# Side-chain replacements in a minibinder against a ParB/Sulfiredoxin domain-containing protein

The target was a ParB/Sulfiredoxin domain-containing protein from Paracoccaceae.

Target sequence: MNTAKEVAVGKRDEAFEVARADEERTLRTWCRGKKNIPTALKAVWDLTPEKFYLALDGAYPGDHASAAFVIIEADIDEVNRRLTTAASRDKGPWHTQYKRKSCGIAYRWLQGTAVTPPLLREVQGQIHIEGGMHRFHLARHYGTARMPFLVQEAELAAVLALIPSAALGAVHTEN

Starting binder sequence: MSEAFRRLYRALKKALRDYDSEGYRELKRVLREQFPDATDAQIFAIIELVFRNGDHNSRVIFELIQEAFAQAS

Co-folded model of the target and the binder:
């Protein structure tokens, strides 16, 4: 209920902004100084609901407090075939255009740090990645066959209609 | 040319530089401001045109958007 007020009053918390800037500087430094392209990489996904705001780059805590998210699991190649042009890639994640973002994600996964799954939505009969394009394509590049995605509950039916392999994920926490 | 077109140019460069969700959303927002009568399908088509032509320089892409706008008018 106070999410809109917190976002409206949620002047970007200065401590949060400083921490975010410090992390970005650390990743940038690591990516410049020890530029390694890993031969193997295992995607690790964070399904913690409090972190779903991280699905959107530049978002703040509470940005999605009024939205209901569900987790689905789906075949990554099936999602890839249905992507909008804006979410599609014809070059690998280590191409100069994507390298900086890919390196940051790879650093996290090499450290065993989980990242938020990509957020999907339906747009004009196709699947768009509303957040997490680089995470999606990096995971695909390293052989992820099936992965979790976030979907807003209100859009779930539309997304499921496009992805036959999709199944609800987090509701089935059997590991 | 205008400040609105400068905002579109900046949004284009960011979206095509980073190929990320933040750039996509900003481009969509700017297009909706500049083409307020365009339908969601028209805005989507313009965005798809931009990304289909993402290896062209920004001047060429800007001209493609203007051409699409003229057709939508």
């Amino acid at each position: 209920m106070n999410t809109a007020k917190e976002v409206a009053v949620g002047k970007r918390d200065e401590a949060f902004e400083v921490a975010r800037a410090d992390e970005e500087r650390t990743l940038r430094t690591w990516c410049r100084g020890k530029k390694n392209i890993p031969t193997a990489l295992k995607a690790v996904w964070d399904l913690t609901p409090e972190k779903f705001y991280l699905a959107l780059d530049g978002a703040y805590p509470g940005d999605h407090a009024s939205a209901a998210f569900v987790i689905i699991e789906a075949d990554i190649d099936e999602v890839n075939r249905r992507l909008t042009t804006a979410a599609s890639r014809d070059k690998g994640p280590w191409h100069t255009q994507y390298k900086r973002k890919s390196c940051g994600i790879a650093y996290r996964w090499l450290q065993g740090t989980a990242v938020t799954p990509p957020l999907l939505r339906e747009v004009q009969g196709q699947i768009h990645i509303e957040g997490g394009m680089h995470r999606f394509h990096l995971a695909r590049h390293y052989g992820t066959a099936r992965m979790p995605f976030l979907v807003q509950e209100a859009e779930l039916a539309a997304v499921l209609a496009l992805i036959p392999s999709a199944a609800l994920g987090a509701v089935h926490t059997e590991n | 040319m205008s400040e609105a077109f400068r905002r579109l140019y900046r949004a284009l460069k960011k979206a095509l530089r980073d190929y990320d969700s933040e750039g996509y959303r900003e481009l969509k927002r700017v297009l909706r401001e500049q083409f307020p009568d365009a339908t969601d399908a028209q805005i989507f088509a313009i965005i798809e045109l931009v990304f289909r032509n993402g290896d062209h320089n920004s001047r060429v892409i800007f001209e493609l958007i203007q051409e699409a706008f003229a057709q939508a008018s």

All structures and binding outcomes described here were computational predictions, not experimental measurements.

## Y19G

Replacing Y19 with glycine, in the loop between binder helices 1 and 2, was predicted to boost binding greatly. The tyrosine had rested against target R89, Q97 and Y98, while its backbone hydrogen-bonded to target R89 and H134. Glycine kept only the backbone bond to R89, but its neighbours gained contacts: the backbone of binder R17 bonded to target Q97, and binder D20 and S21 settled against target H134 and M133, respectively.

Glycine has no side chain and permits unusual backbone angles, so it may have let the whole segment fit the target more closely. This mutant became the current lead.

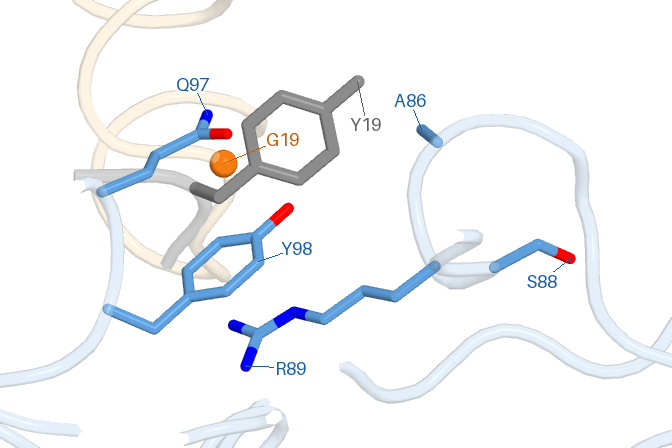
Y19G with target A86, S88, R89, Q97 and Y98; in the close-ups, old side chains are gray, new ones orange and target residues blue. The close-ups each come from a single predicted structure, whose polar contacts are dashed; the discussion ignores those that don't recur across predictions.

## K28R

The modelled interface improved with K28R, in binder helix 2. The lysine had sat near target R121, another positive residue. Arginine remained near that like charge but also formed a salt bridge with target E130. Its longer reach and broad guanidinium group probably made the acidic partner accessible, offsetting some of the repulsion. The replacement was carried forward with Y19G.

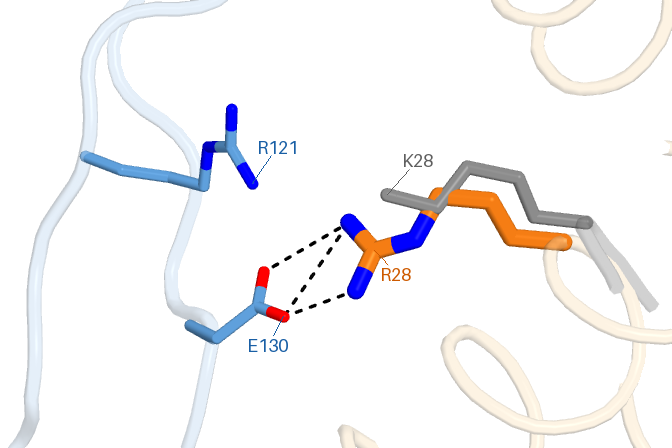
K28R with target R121 and E130.

## R52K

R52K, in binder helix 3, was predicted to be neutral. Arginine had only grazed target T85, whereas lysine lay more fully against it. The positive charge was preserved, and the closer contact apparently added too little to matter. The current lead kept R52.

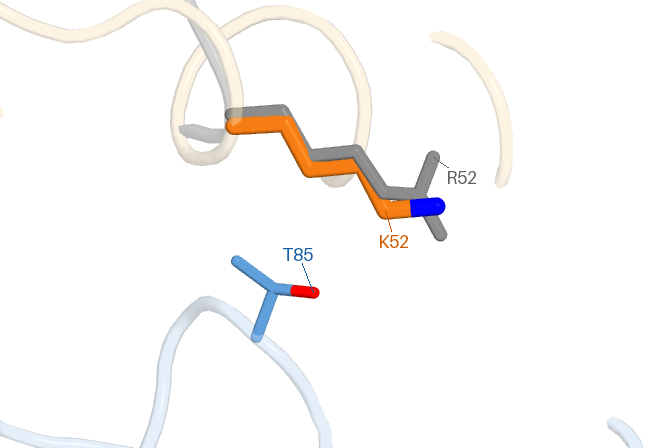
R52K beside target T85.

## Y24N

A predicted loss followed Y24N in binder helix 2. The tyrosine had lain against target A86 and H128; asparagine hydrogen-bonded to H128 but no longer reached A86. Binder R25 gained a salt bridge with target D57 while losing its packing against target E130, and binder F44 exchanged contacts with target T84 and Q124 for contact with R121.

The new polar interactions seemingly could not make up for the surface covered by a large ring and the packing around it. The mutant was set aside.

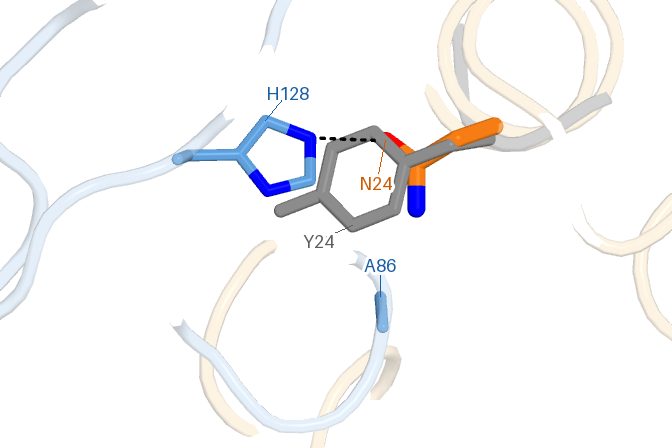
Y24N with target A86 and H128.

## E48P

Introducing proline into binder helix 3 with E48P was predicted to be severely deleterious. The glutamate had nestled against target T84 and T85, hydrogen-bonding to the T85 side chain and the backbone of target T85 and A86. The mutant could not be placed on the target with confidence, so its contacts were unknown.

A carboxylate is well suited to accepting hydrogen bonds from backbone amides and a threonine hydroxyl. Proline's side chain cannot do this, and it also tends to disrupt helices. Either effect could have contributed, and E48 was retained.

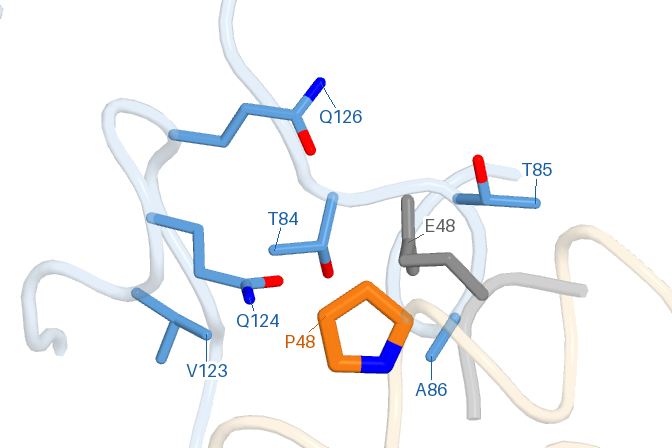
E48P with target T84, T85, A86, V123, Q124 and Q126.

## F44Q

The modelled interface deteriorated sharply with F44Q, also in binder helix 3. Phenylalanine had spanned target T84, V123 and Q124, while glutamine reached only V123 and Q124. A flexible, polar side chain was probably a poor substitute for a broad hydrophobic ring against the valine and the threonine's methyl group. The current lead was unchanged.

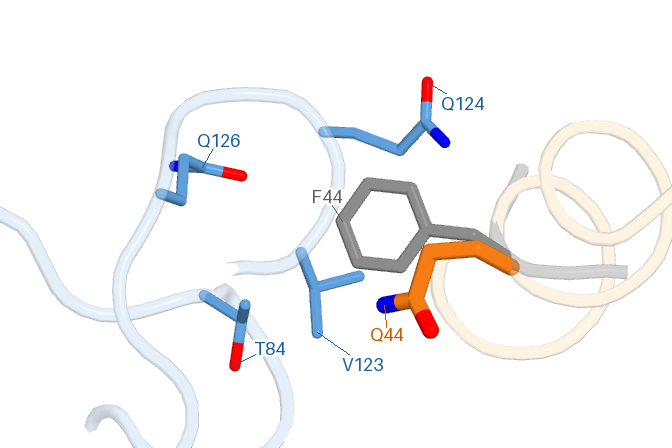
F44Q with target T84, V123, Q124 and Q126.

## L16K/Y24F

Together, L16K in binder helix 1 and Y24F in helix 2 produced a large predicted loss. Binder position 16 kept its hydrogen bond to target Q97, made through the backbone. Binder F24 still met target A86 but lost H128. Meanwhile, binder F44 traded target Q124 for H128, binder R25 stopped resting against target E130, and binder D40 gained a salt bridge with target R121.

The tyrosine hydroxyl may have helped position the ring, or lysine may have disturbed the helix packing that leucine supported. Neither replacement was tested alone, so their effects could not be separated. Both were dropped.

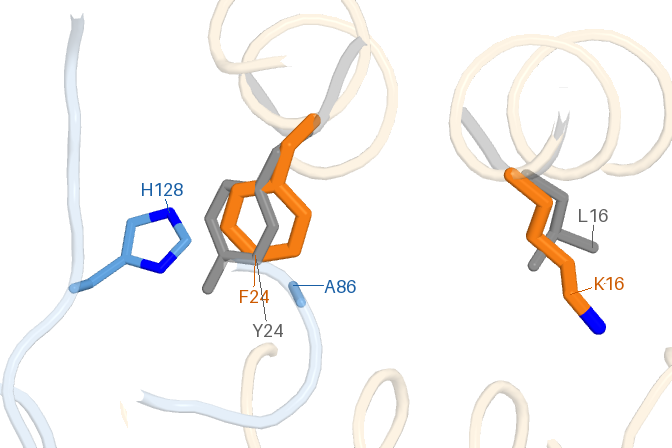
L16K/Y24F with target A86 and H128.

## F51Y

Predicted binding was essentially unchanged by F51Y in binder helix 3. Phenylalanine had contacted target T85 and A86, and tyrosine retained only A86. The position appeared to tolerate an added hydroxyl on its ring without profiting from it. F51 stayed in the current lead.

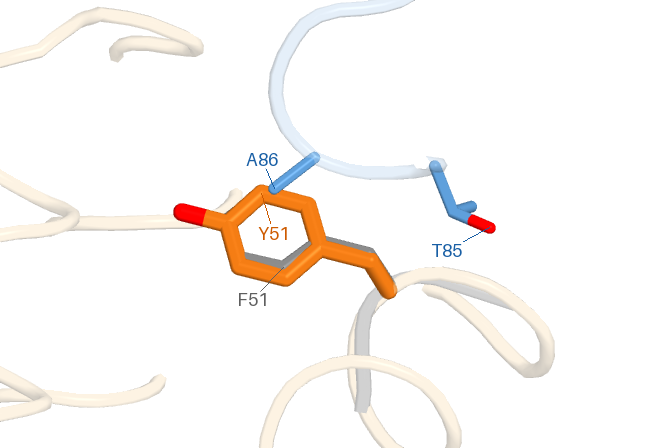
F51Y beside target T85 and A86.

## Y24F/R25E

The double replacement Y24F/R25E in binder helix 2 was predicted to diminish binding greatly. In the current lead, binder Y24 lay against target A86 and H128, while binder R25 ran alongside target L56 and E130 and hydrogen-bonded to the E130 backbone. No reliable bound arrangement emerged for the mutant.

Glutamate would remove arginine's hydrogen-bond donors and bring negative charge toward target E130, a plausible source of trouble. However, Y24F was also present in the earlier deleterious pair, so the charge reversal could not take sole blame. Neither replacement was kept.

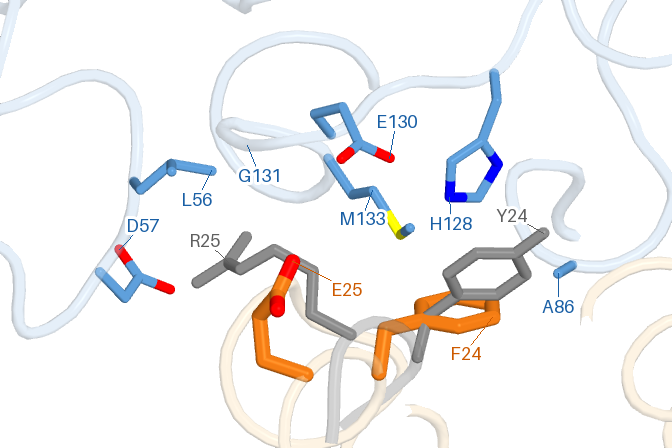
Y24F/R25E with target L56, D57, A86, H128, E130, G131 and M133.

## D20E/R28S

Combining D20E in the binder's first loop with R28S in helix 2 gave a large predicted loss. Binder D20 had leaned against target H134. The longer glutamate instead formed a salt bridge with target K101 while approaching the negative target D57. Serine at binder position 28 made no persistent contact, giving up the salt bridge with target E130. Binder S21 also lost its contact with target G131 and its hydrogen bonds to the backbone of target G132 and M133.

The new salt bridge apparently did not repay these losses, although each replacement's share was unclear. The mutant was discarded.

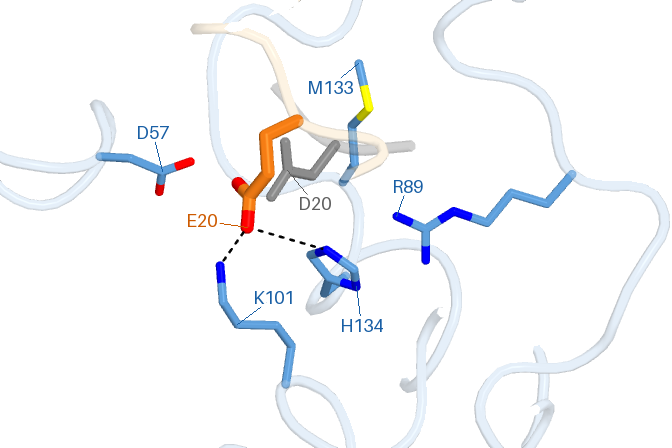
D20E with target D57, R89, K101, M133 and H134.

## F44V

F44V, in binder helix 3, was predicted to be deleterious. Like glutamine before it, valine preserved contact with target V123 and Q124 but failed to reach target T84. The predicted loss was milder than with glutamine, suggesting that hydrophobic character helped here but that the ring's size and shape mattered too. The current lead retained F44.

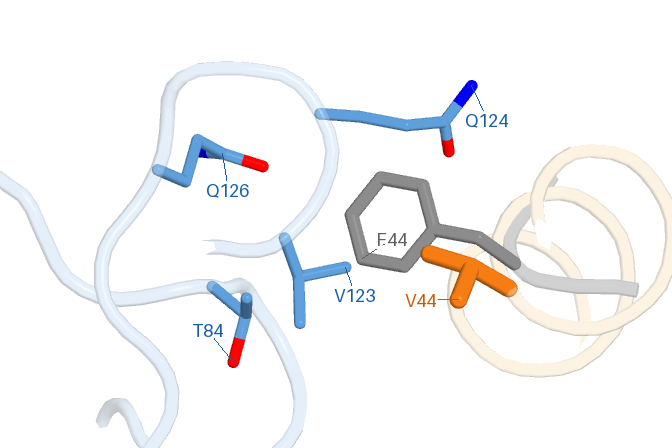
F44V with target T84, V123, Q124 and Q126.

## G19N/D20I

With G19N/D20I, both in the binder's first loop, the modelled interface deteriorated severely. Asparagine hydrogen-bonded to target D57, but the backbone bond that glycine had made to target R89 disappeared. Isoleucine sat against target M133 rather than H134. Binder R17 also lost its backbone bond to target Q97, and binder S21 lost both its bond to the target I129 backbone and its contact with target G131.

These spreading changes suggested that the pair had altered how the loop sat on the target, without showing which replacement mattered more. Neither was carried forward.

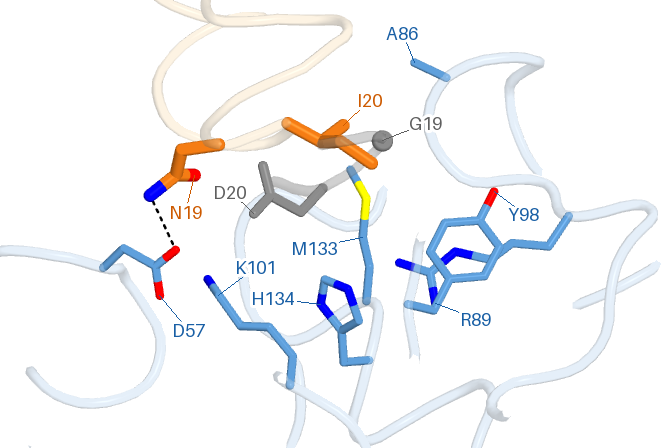
G19N/D20I with target D57, A86, R89, Y98, K101, M133 and H134.

## E22A/G54K

Pairing E22A in binder helix 2 with G54K in the loop after helix 3 was predicted to be beneficial. Binder E22 had placed a negative charge near target D57; alanine removed that charge and made no lasting target contact. At binder position 54, where glycine had lacked a stable partner, lysine formed a salt bridge with target D90.

Relief of repulsion and a new attraction were both plausible explanations, but the gain could be assigned only to the pair. Both replacements joined Y19G and K28R in the current lead.

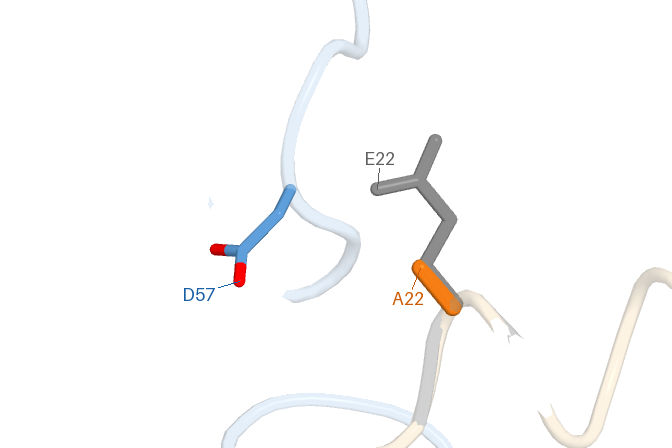
E22A beside target D57.

## A41T

The modelled interface held about level with A41T in binder helix 3. Alanine had only brushed target Q124, whereas threonine lay against it and formed a hydrogen bond. Such a bond can bring little net benefit because both partners must give up interactions with water, which may have applied here. The replacement was not adopted.

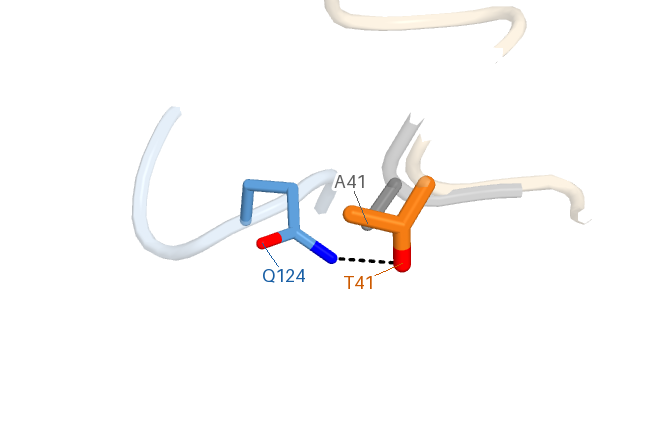
A41T beside target Q124.

## D18E

Lengthening the acidic side chain at the end of binder helix 1 with D18E was predicted to be neutral. Aspartate had made only glancing contact with target Q97, Y98 and H134. Glutamate did the same and also skimmed target R100, without forming a salt bridge. Such loose contacts were consistent with either acid serving equally well, and D18 remained.

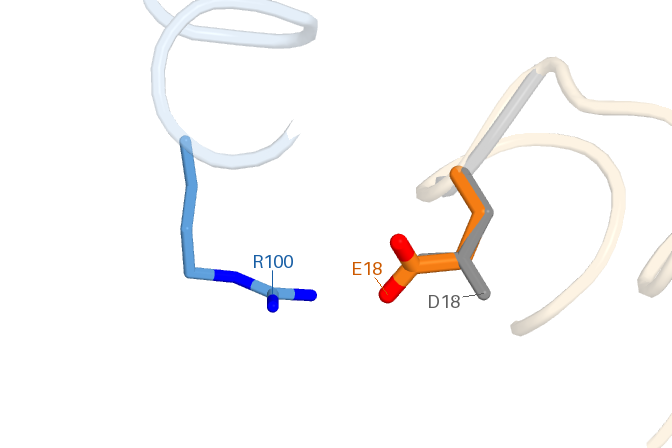
D18E beside target R100.

## D20K

Reversing a charge in the binder's first loop with D20K was predicted to diminish binding sharply. Lysine maintained the contact that aspartate had made with target H134, but also pressed against target K101, bringing like charges together.

Repulsion probably contributed. Size may have mattered as well, since mutants carrying glutamate or isoleucine here also fared poorly, though each contained another replacement. The current lead kept D20.

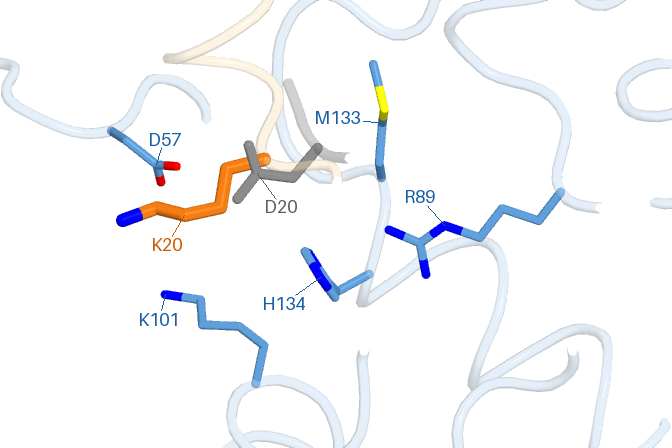
D20K with target D57, R89, K101, M133 and H134.

## Y19G/E22A/K28R/G54K

The best design overall combined Y19G, E22A, K28R and G54K. Its interface was modelled with confidence and represented a large predicted gain over the starting binder.

Final binder sequence: MSEAFRRLYRALKKALRDGDSAGYRELRRVLREQFPDATDAQIFAIIELVFRNKDHNSRVIFELIQEAFAQAS

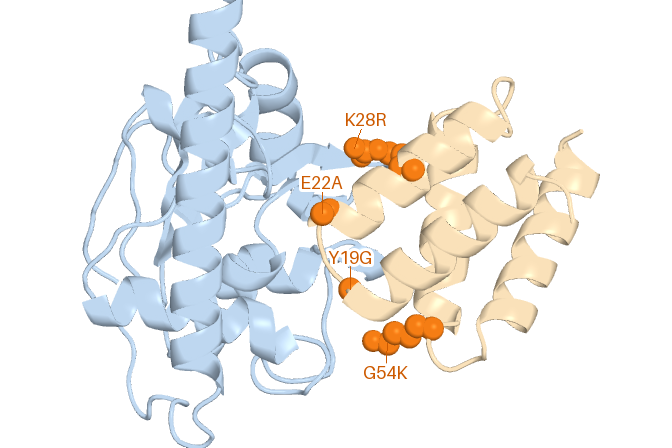
The whole final complex, with the target pale blue, the binder pale orange and side chains that differ from the start as orange spheres.

## What the predictions favored

In the binder's first loop, the predictions favored glycine at 19 and a short aspartate at 20, against target H134. This arrangement accompanied hydrogen bonds from binder S21 to the backbone of target I129, G132 and M133. On helix 2, the preferred design had tyrosine at 24 against target A86 and H128, and arginines at 25 and 28 engaging the backbone and charge of target E130, respectively.

On binder helix 3, they favored a large hydrophobic ring at 44, spanning target T84, V123 and Q124, and glutamate at 48, bonding to target T85 and A86. Either phenylalanine or tyrosine served at 51. Removing the acid at binder position 22, near target D57, and adding lysine at 54, near target D90, were favored as a pair. Modest replacements at binder positions 18, 41 and 52 made little difference.

The predictions argued against a bulky tyrosine at binder position 19, lysine at 20, smaller side chains at 24 or 44, and proline at 48. They also disfavored mutants that gained a hydrogen bond or salt bridge at the expense of the surrounding packing and backbone contacts.